Scientist: The target is an Hpt domain-containing protein from Pseudomonas aeruginosa: MEAITGGEPAALQRLLETLLASSRDDRTRLAELLELADLQGVAELAHRIKGAARVVGSSLLVESCSCLEKACQNPSESSERIANLASSLEGRLSAFEISISTELAKL

The starting design is a 72-residue minibinder: HMSKKEKKKKKLFEKAAEILNRIRINANGEGGGASSADELEELKDAHERFVEALAEAEEDEIAEVFKEFANQ

Backbone model:
Amino acid sequence: MEAITGGEPAALQRLLETLLASSRDDRTRLAELLELADLQGVAELAHRIKGAARVVGSSLLVESCSCLEKACQNPSESSERIANLASSLEGRLSAFEISISTELAKL
Amino acid sequence: HMSKKEKKKKKLFEKAAEILNRIRINANGEGGGASSADELEELKDAHERFVEALAEAEEDEIAEVFKEFANQ
Repeated sequence: MEAITGGEPAALQRLLETLLASSRDDRTRLAELLELADLQGVAELAHRIKGAARVVGSSLLVESCSCLEKACQNPSESSERIANLASSLEGRLSAFEISISTELAKL
Repeated sequence: HMSKKEKKKKKLFEKAAEILNRIRINANGEGGGASSADELEELKDAHERFVEALAEAEEDEIAEVFKEFANQ
């Protein structure tokens, strides 16, 4: 454990912990909404995750969110395609969390 | 001239921007996927506004700033 005298590592830790917790909560909420077959809820969650993805600059995460959001809003979309898009988004959130955890370990 | 606190805060969020860039690259890989040039510019603008807001925030406000910007 290193001594922190200027507060800089603590602020960086706060940012990364916030991002990590948000992503983990989103994955939990996504699974819950899919279990309920609440497609309006999934679309709203995907829209919110897209906002987070934009502020951190992740184009792949934004695209995954947009695809899922649009699929949930399309009455002709199959439940299989929605499940596949949701699984893809979950995987990208997991990869994002691993990358955040790697940066946290470096603090 | 800027206060010592303001200089440290600005340096802090320059480092945060660097860390966020590494996270983006590692999560996305090296390519930009199917995103158009216009879409990438919008992402850059959103990211820059977020980093600017972080530079103005106190340490205990960081989580709220993130949630406010993410919900736009």

How does it sit?

Colleague: Three binder helices meet a mostly helical surface. The first reaches from target E8 and L12 to F96 and E103, the second crosses target R54 and V55, and the third lies along target R14, L15 and T18. These structures and all effects on binding are computed, with no experimental test.

Scientist: Binder F50, in helix 2, rests against target V55. Would F50K likely compromise the binder's hold?

Colleague: Yes, the predicted hold is much weaker. Lysine only grazes target R54 and V55, probably giving up nonpolar packing while bringing like charges together.

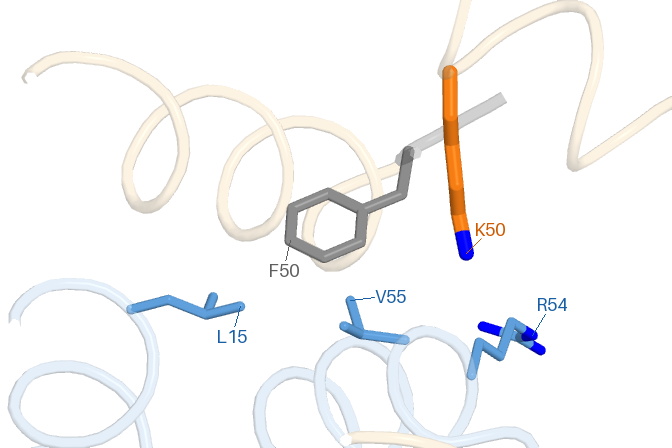
F50K, with the old side chain gray, the new one orange, and target L15, R54 and V55 blue. Throughout, dashed lines are the polar contacts of just the one model drawn; the text goes by what most predictions agree on, which may be fewer bonds.

Scientist: If that ring on target V55 gave way to leucine, F50L, would binding suffer?

Colleague: Yes, modelled binding suffers badly. Leucine still meets target V55, but helix 3 loses contacts with target A11, R14 and T18. Being hydrophobic seems insufficient here.

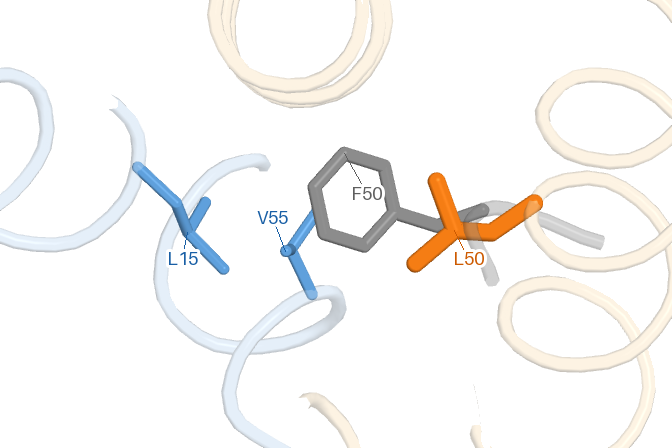
F50L beside target L15 and V55.

Scientist: Binder K11, in helix 1, just brushes target E8. Does the K11R mutant bind more tightly than the running best?

Colleague: Yes, it is predicted to bind more tightly, so K11R is carried forward. Arginine also only brushes target E8. Its charge suits that glutamate, but so does lysine's, and the contacts don't explain the gain.

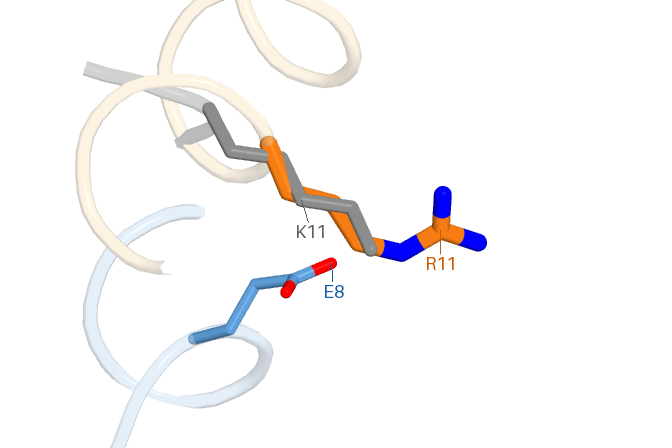
K11R near target E8.

Scientist: Binder L43, in helix 2, nestles against target R54, G57, S59 and V62. What happens to binding with L43A?

Colleague: Predicted binding gets weaker. Alanine scarcely reaches target R54 and V62, suggesting that leucine's bulk is needed to fill this patch.

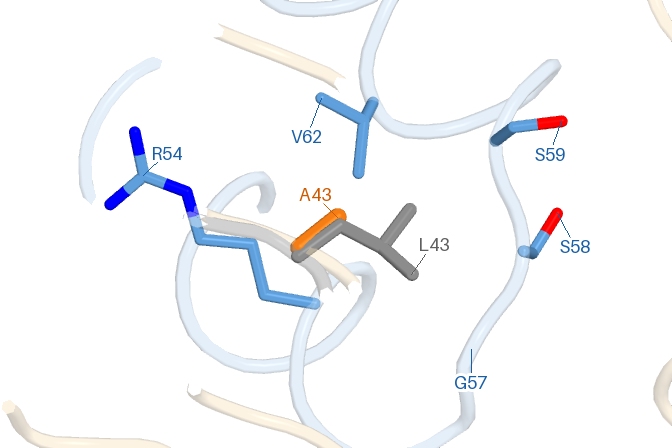
L43A among target R54, G57, S58, S59 and V62.

Scientist: Binder F69, in helix 3, leans on target V55. How would you sort F69I: stronger binder, weaker binder, or no change?

Colleague: A much weaker binder, by prediction. Isoleucine still touches target V55, but its branched shape may be a poor substitute for a broad, flat ring.

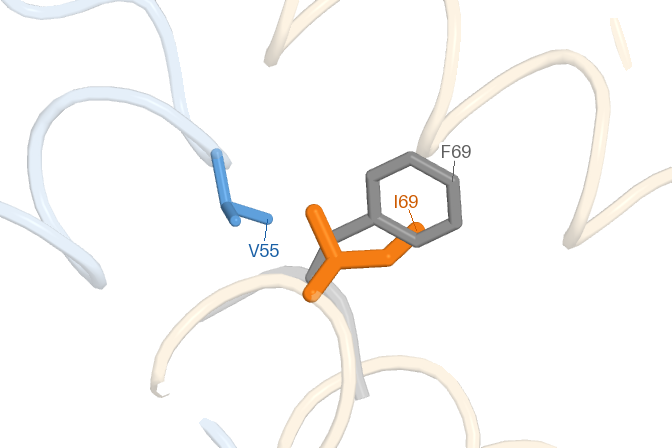
F69I beside target V55.

Scientist: Binder N26, in helix 1, hydrogen-bonds to target S99. Does N26Y show enhanced affinity over the running best?

Colleague: No, computed affinity is diminished. Tyrosine lies against target S99 without the hydrogen bond, so the small amide probably suits that hydroxyl better.

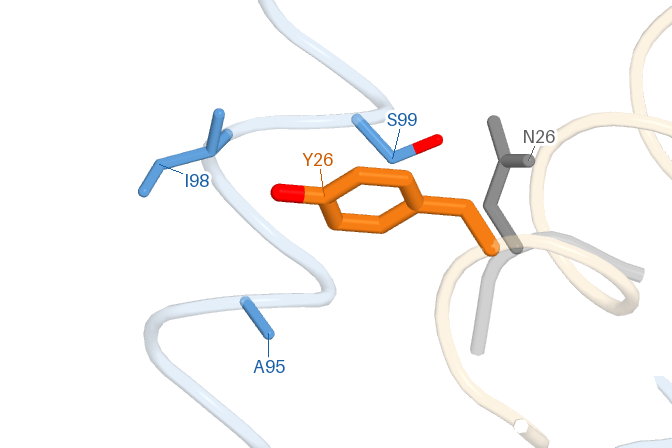
N26Y with target A95, I98 and S99.

Scientist: Back to binder F69 against target V55. Would F69D likely loosen the hold?

Colleague: Yes, it is expected to loosen greatly. No reliable pose emerges, so the new contacts are unknown. A charged carboxylate would plausibly be a poor partner for valine.

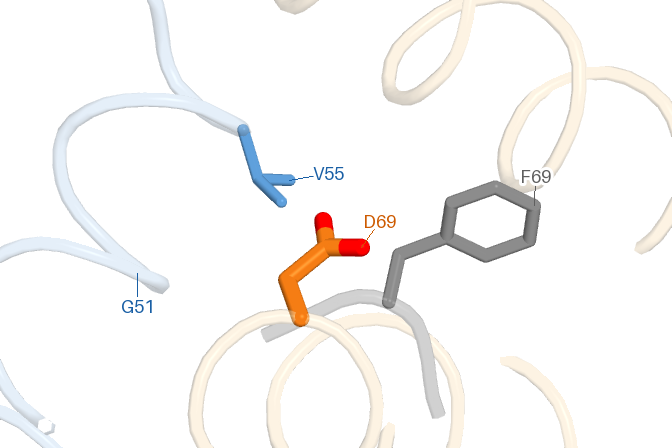
F69D laid onto the earlier design's pose, with target G51 and V55.

Scientist: Binder A63, in helix 3, sits against target R14. If A63L were made, would binding suffer?

Colleague: Yes, severely, in the prediction. Leucine contacts target T18 instead, while binder F66 shifts from target T18 to L15. The added bulk may disturb how this helix settles.

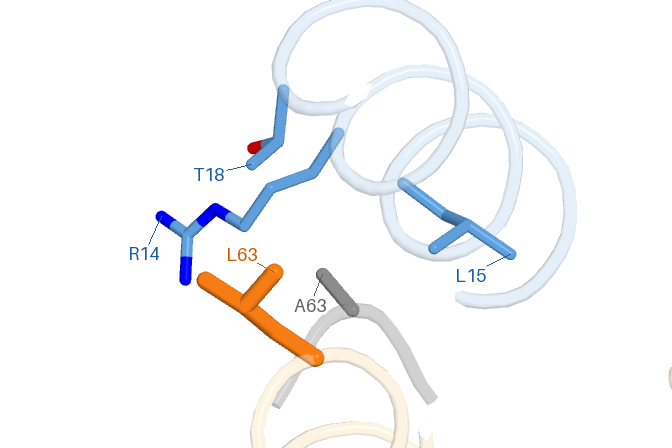
A63L with target R14, L15 and T18.

Scientist: Binder I19, in helix 1, touches target L12, L16 and E103. Does I19A bind more tightly than the running best?

Colleague: No, modelled binding is weaker. Alanine only skims target L12 and E103, probably leaving the nonpolar surface there poorly covered.

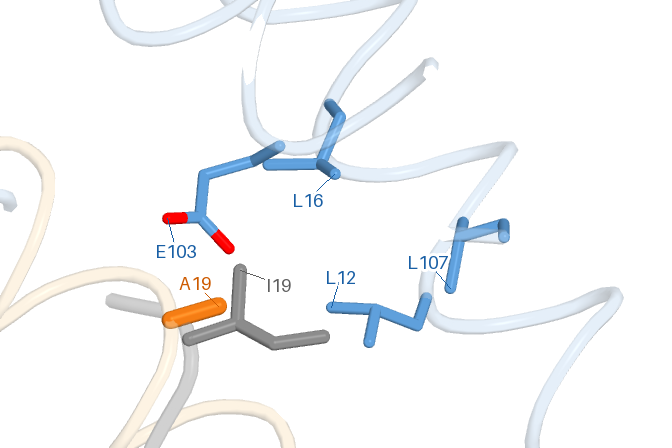
I19A among target L12, L16, E103 and L107.

Scientist: Binder K15, in helix 1, lies against target E8 and forms a salt bridge with it. What happens if we go with K15R?

Colleague: Nothing really; predicted binding is roughly unchanged. Arginine keeps the bridge and adds contact with target L12, so either positive residue seems to serve. The running best retains lysine.

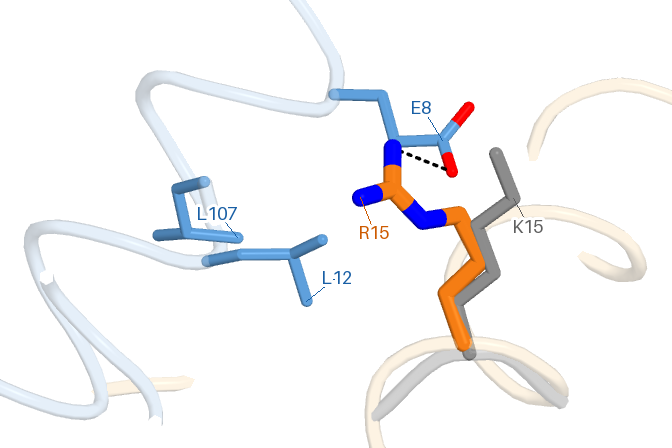
K15R with target E8, L12 and L107.

Scientist: Binder E39, in helix 2, hydrogen-bonds to target S66 and sits near the like-charged target E63. Which bin does E39R go in: stronger, weaker, or no change?

Colleague: Weaker, as modelled. Arginine makes no salt bridge with target E63 and only grazes target S59. The bond to target S66 goes, as does binder S35's side-chain bond to target E63, and those losses may outweigh any relief from repulsion.

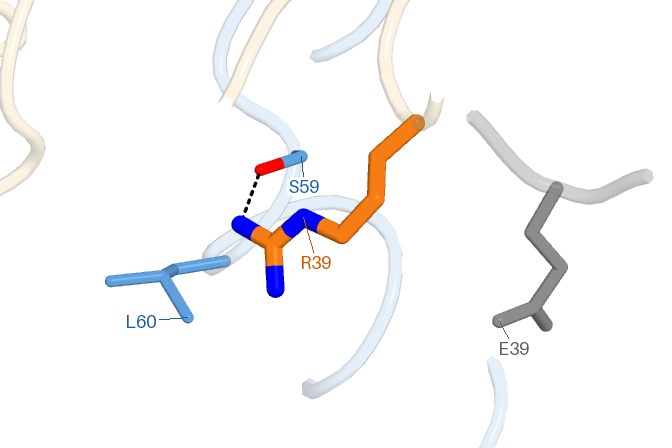
E39R, with the old binder laid onto the new pose, near target S59 and L60.

Scientist: Returning to binder F50 on target V55, does F50M show enhanced affinity over the running best?

Colleague: No, predicted affinity is greatly diminished. Methionine keeps contact with target V55 while nearby contacts rearrange. Taken with lysine and leucine, this suggests that the ring's size and rigid shape matter.

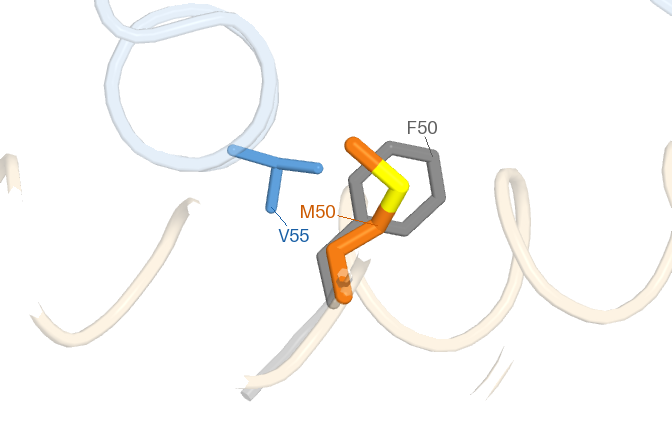
F50M beside target V55.

Scientist: Would A63V, at the binder alanine against target R14, likely compromise the hold?

Colleague: Yes, the computed hold weakens sharply. Valine touches target R14, L15 and T18, but binder I62 loses target A11 and binder F66 loses target T18. As with leucine, a larger side chain seems to displace its neighbours.

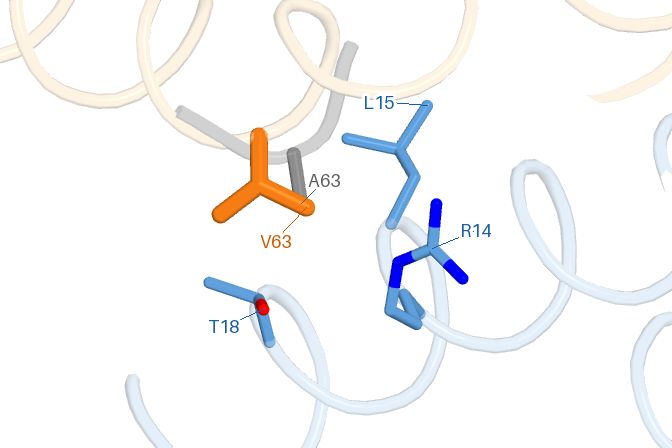
A63V with target R14, L15 and T18.

Scientist: Binder R22, in helix 1, forms a salt bridge with target E103, close to the positive target K106. Would binding suffer with R22F?

Colleague: Yes, it is predicted to suffer heavily. Phenylalanine hardly reaches target E103 and cannot pair with its charge. The bridge is probably worth more than the nearby repulsion costs.

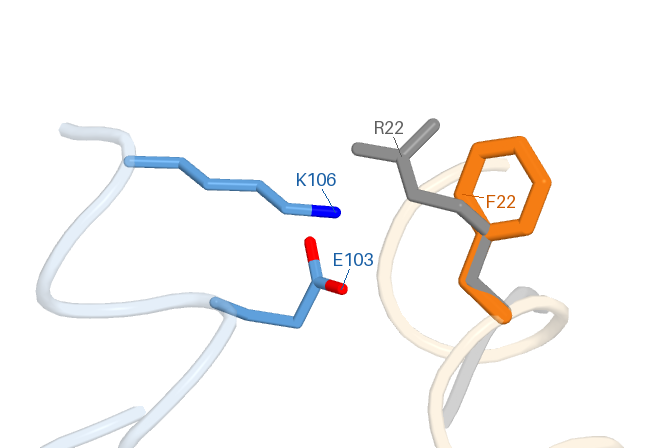
R22F near target E103 and K106.

Scientist: Binder A46, in helix 2, rests on target R54. Is the A46L mutant a tighter binder than the running best?

Colleague: No, it is expected to be weaker. Leucine still rests on target R54 and finds no new partner. Crowding is possible, though the contacts give no clear explanation.

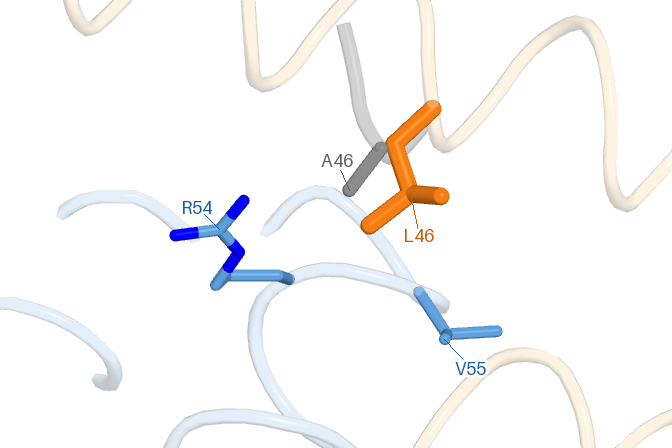
A46L beside target R54 and V55.

Scientist: Binder S35, in the loop between helices 1 and 2, hydrogen-bonds to target E63 through its backbone and side chain. What happens to binding with S35V?

Colleague: It improves in the prediction, and this mutation joins K11R in the running best. Valine gives up those bonds and fits against target S59, V62 and E63. Nonpolar packing may be worth more here than hydrogen bonds that water could also supply.

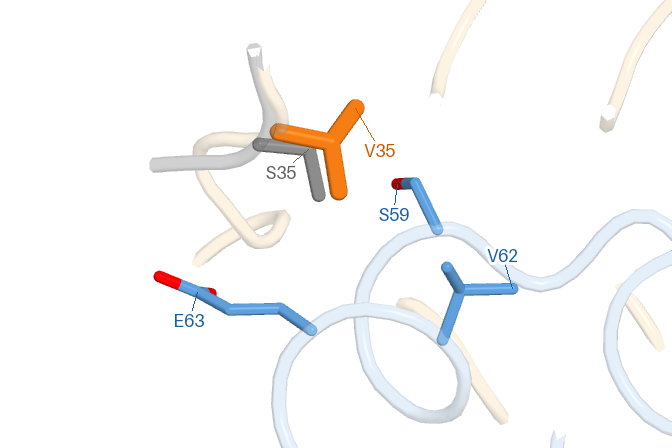
S35V with target S59, V62 and E63.

Scientist: Binder A16, in helix 1, lightly touches target L12 and L15. Sort A16V for me: stronger, weaker, or no change?

Colleague: Much weaker, by prediction. Valine presses on target L15, while hydrogen bonds from binder N26 to target S99 and binder N28 to target S58 disappear. The extra bulk may shift the helix, with costs farther along it.

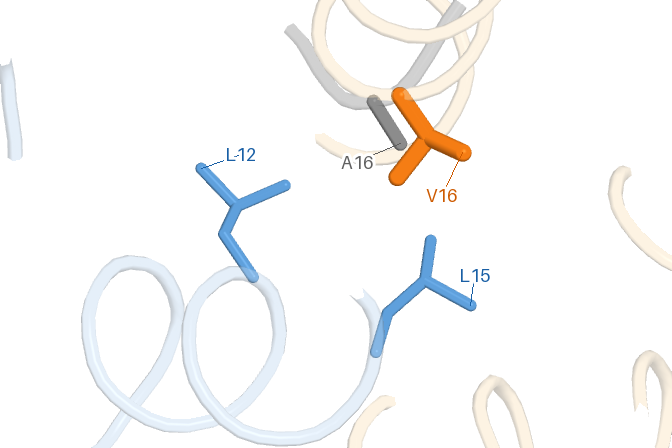
A16V beside target L12 and L15.

Scientist: Which design is best overall?

Colleague: The one carrying K11R and S35V, which is predicted to bind far better than the start. Its interface is modelled with confidence, and there binder R11 forms a salt bridge with target E8. Its sequence is: HMSKKEKKKKRLFEKAAEILNRIRINANGEGGGAVSADELEELKDAHERFVEALAEAEEDEIAEVFKEFANQ

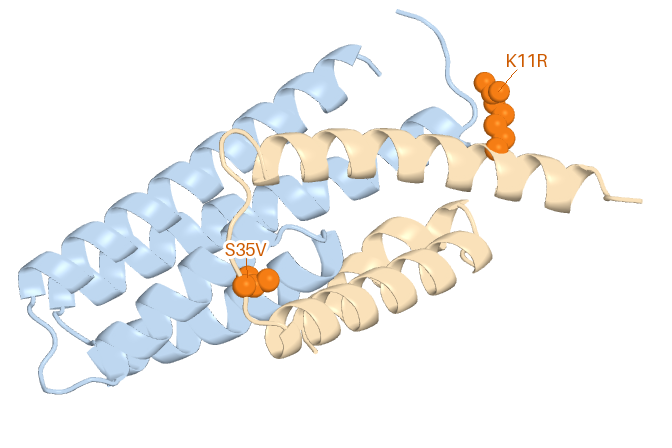
The final complex, with the target pale blue, the binder pale orange, and the K11R and S35V side chains as orange spheres.

Scientist: So what does this target want from a binder?

Colleague: The predictions favor phenylalanines at binder positions 50 and 69, both against target V55. They also favor aliphatic side chains large enough to reach their partners: binder I19 on target L12 and L16, and binder L43 and V35 around target S59 and V62.

Among polar contacts, they favor binder R22 opposite target E103, and arginine at binder position 11 with either lysine or arginine at 15 near target E8. Binder N26 and E39 appear worth keeping for their hydrogen bonds to target S99 and S66.

They argue against replacing those rings with aliphatic or charged residues, trimming binder I19 or L43 to alanine, or removing a useful polar contact just because a like charge lies nearby. They also favor leaving binder A16, A46 and A63 small, since each enlargement tried there lowers predicted binding, even when the new side chain touches more of the target.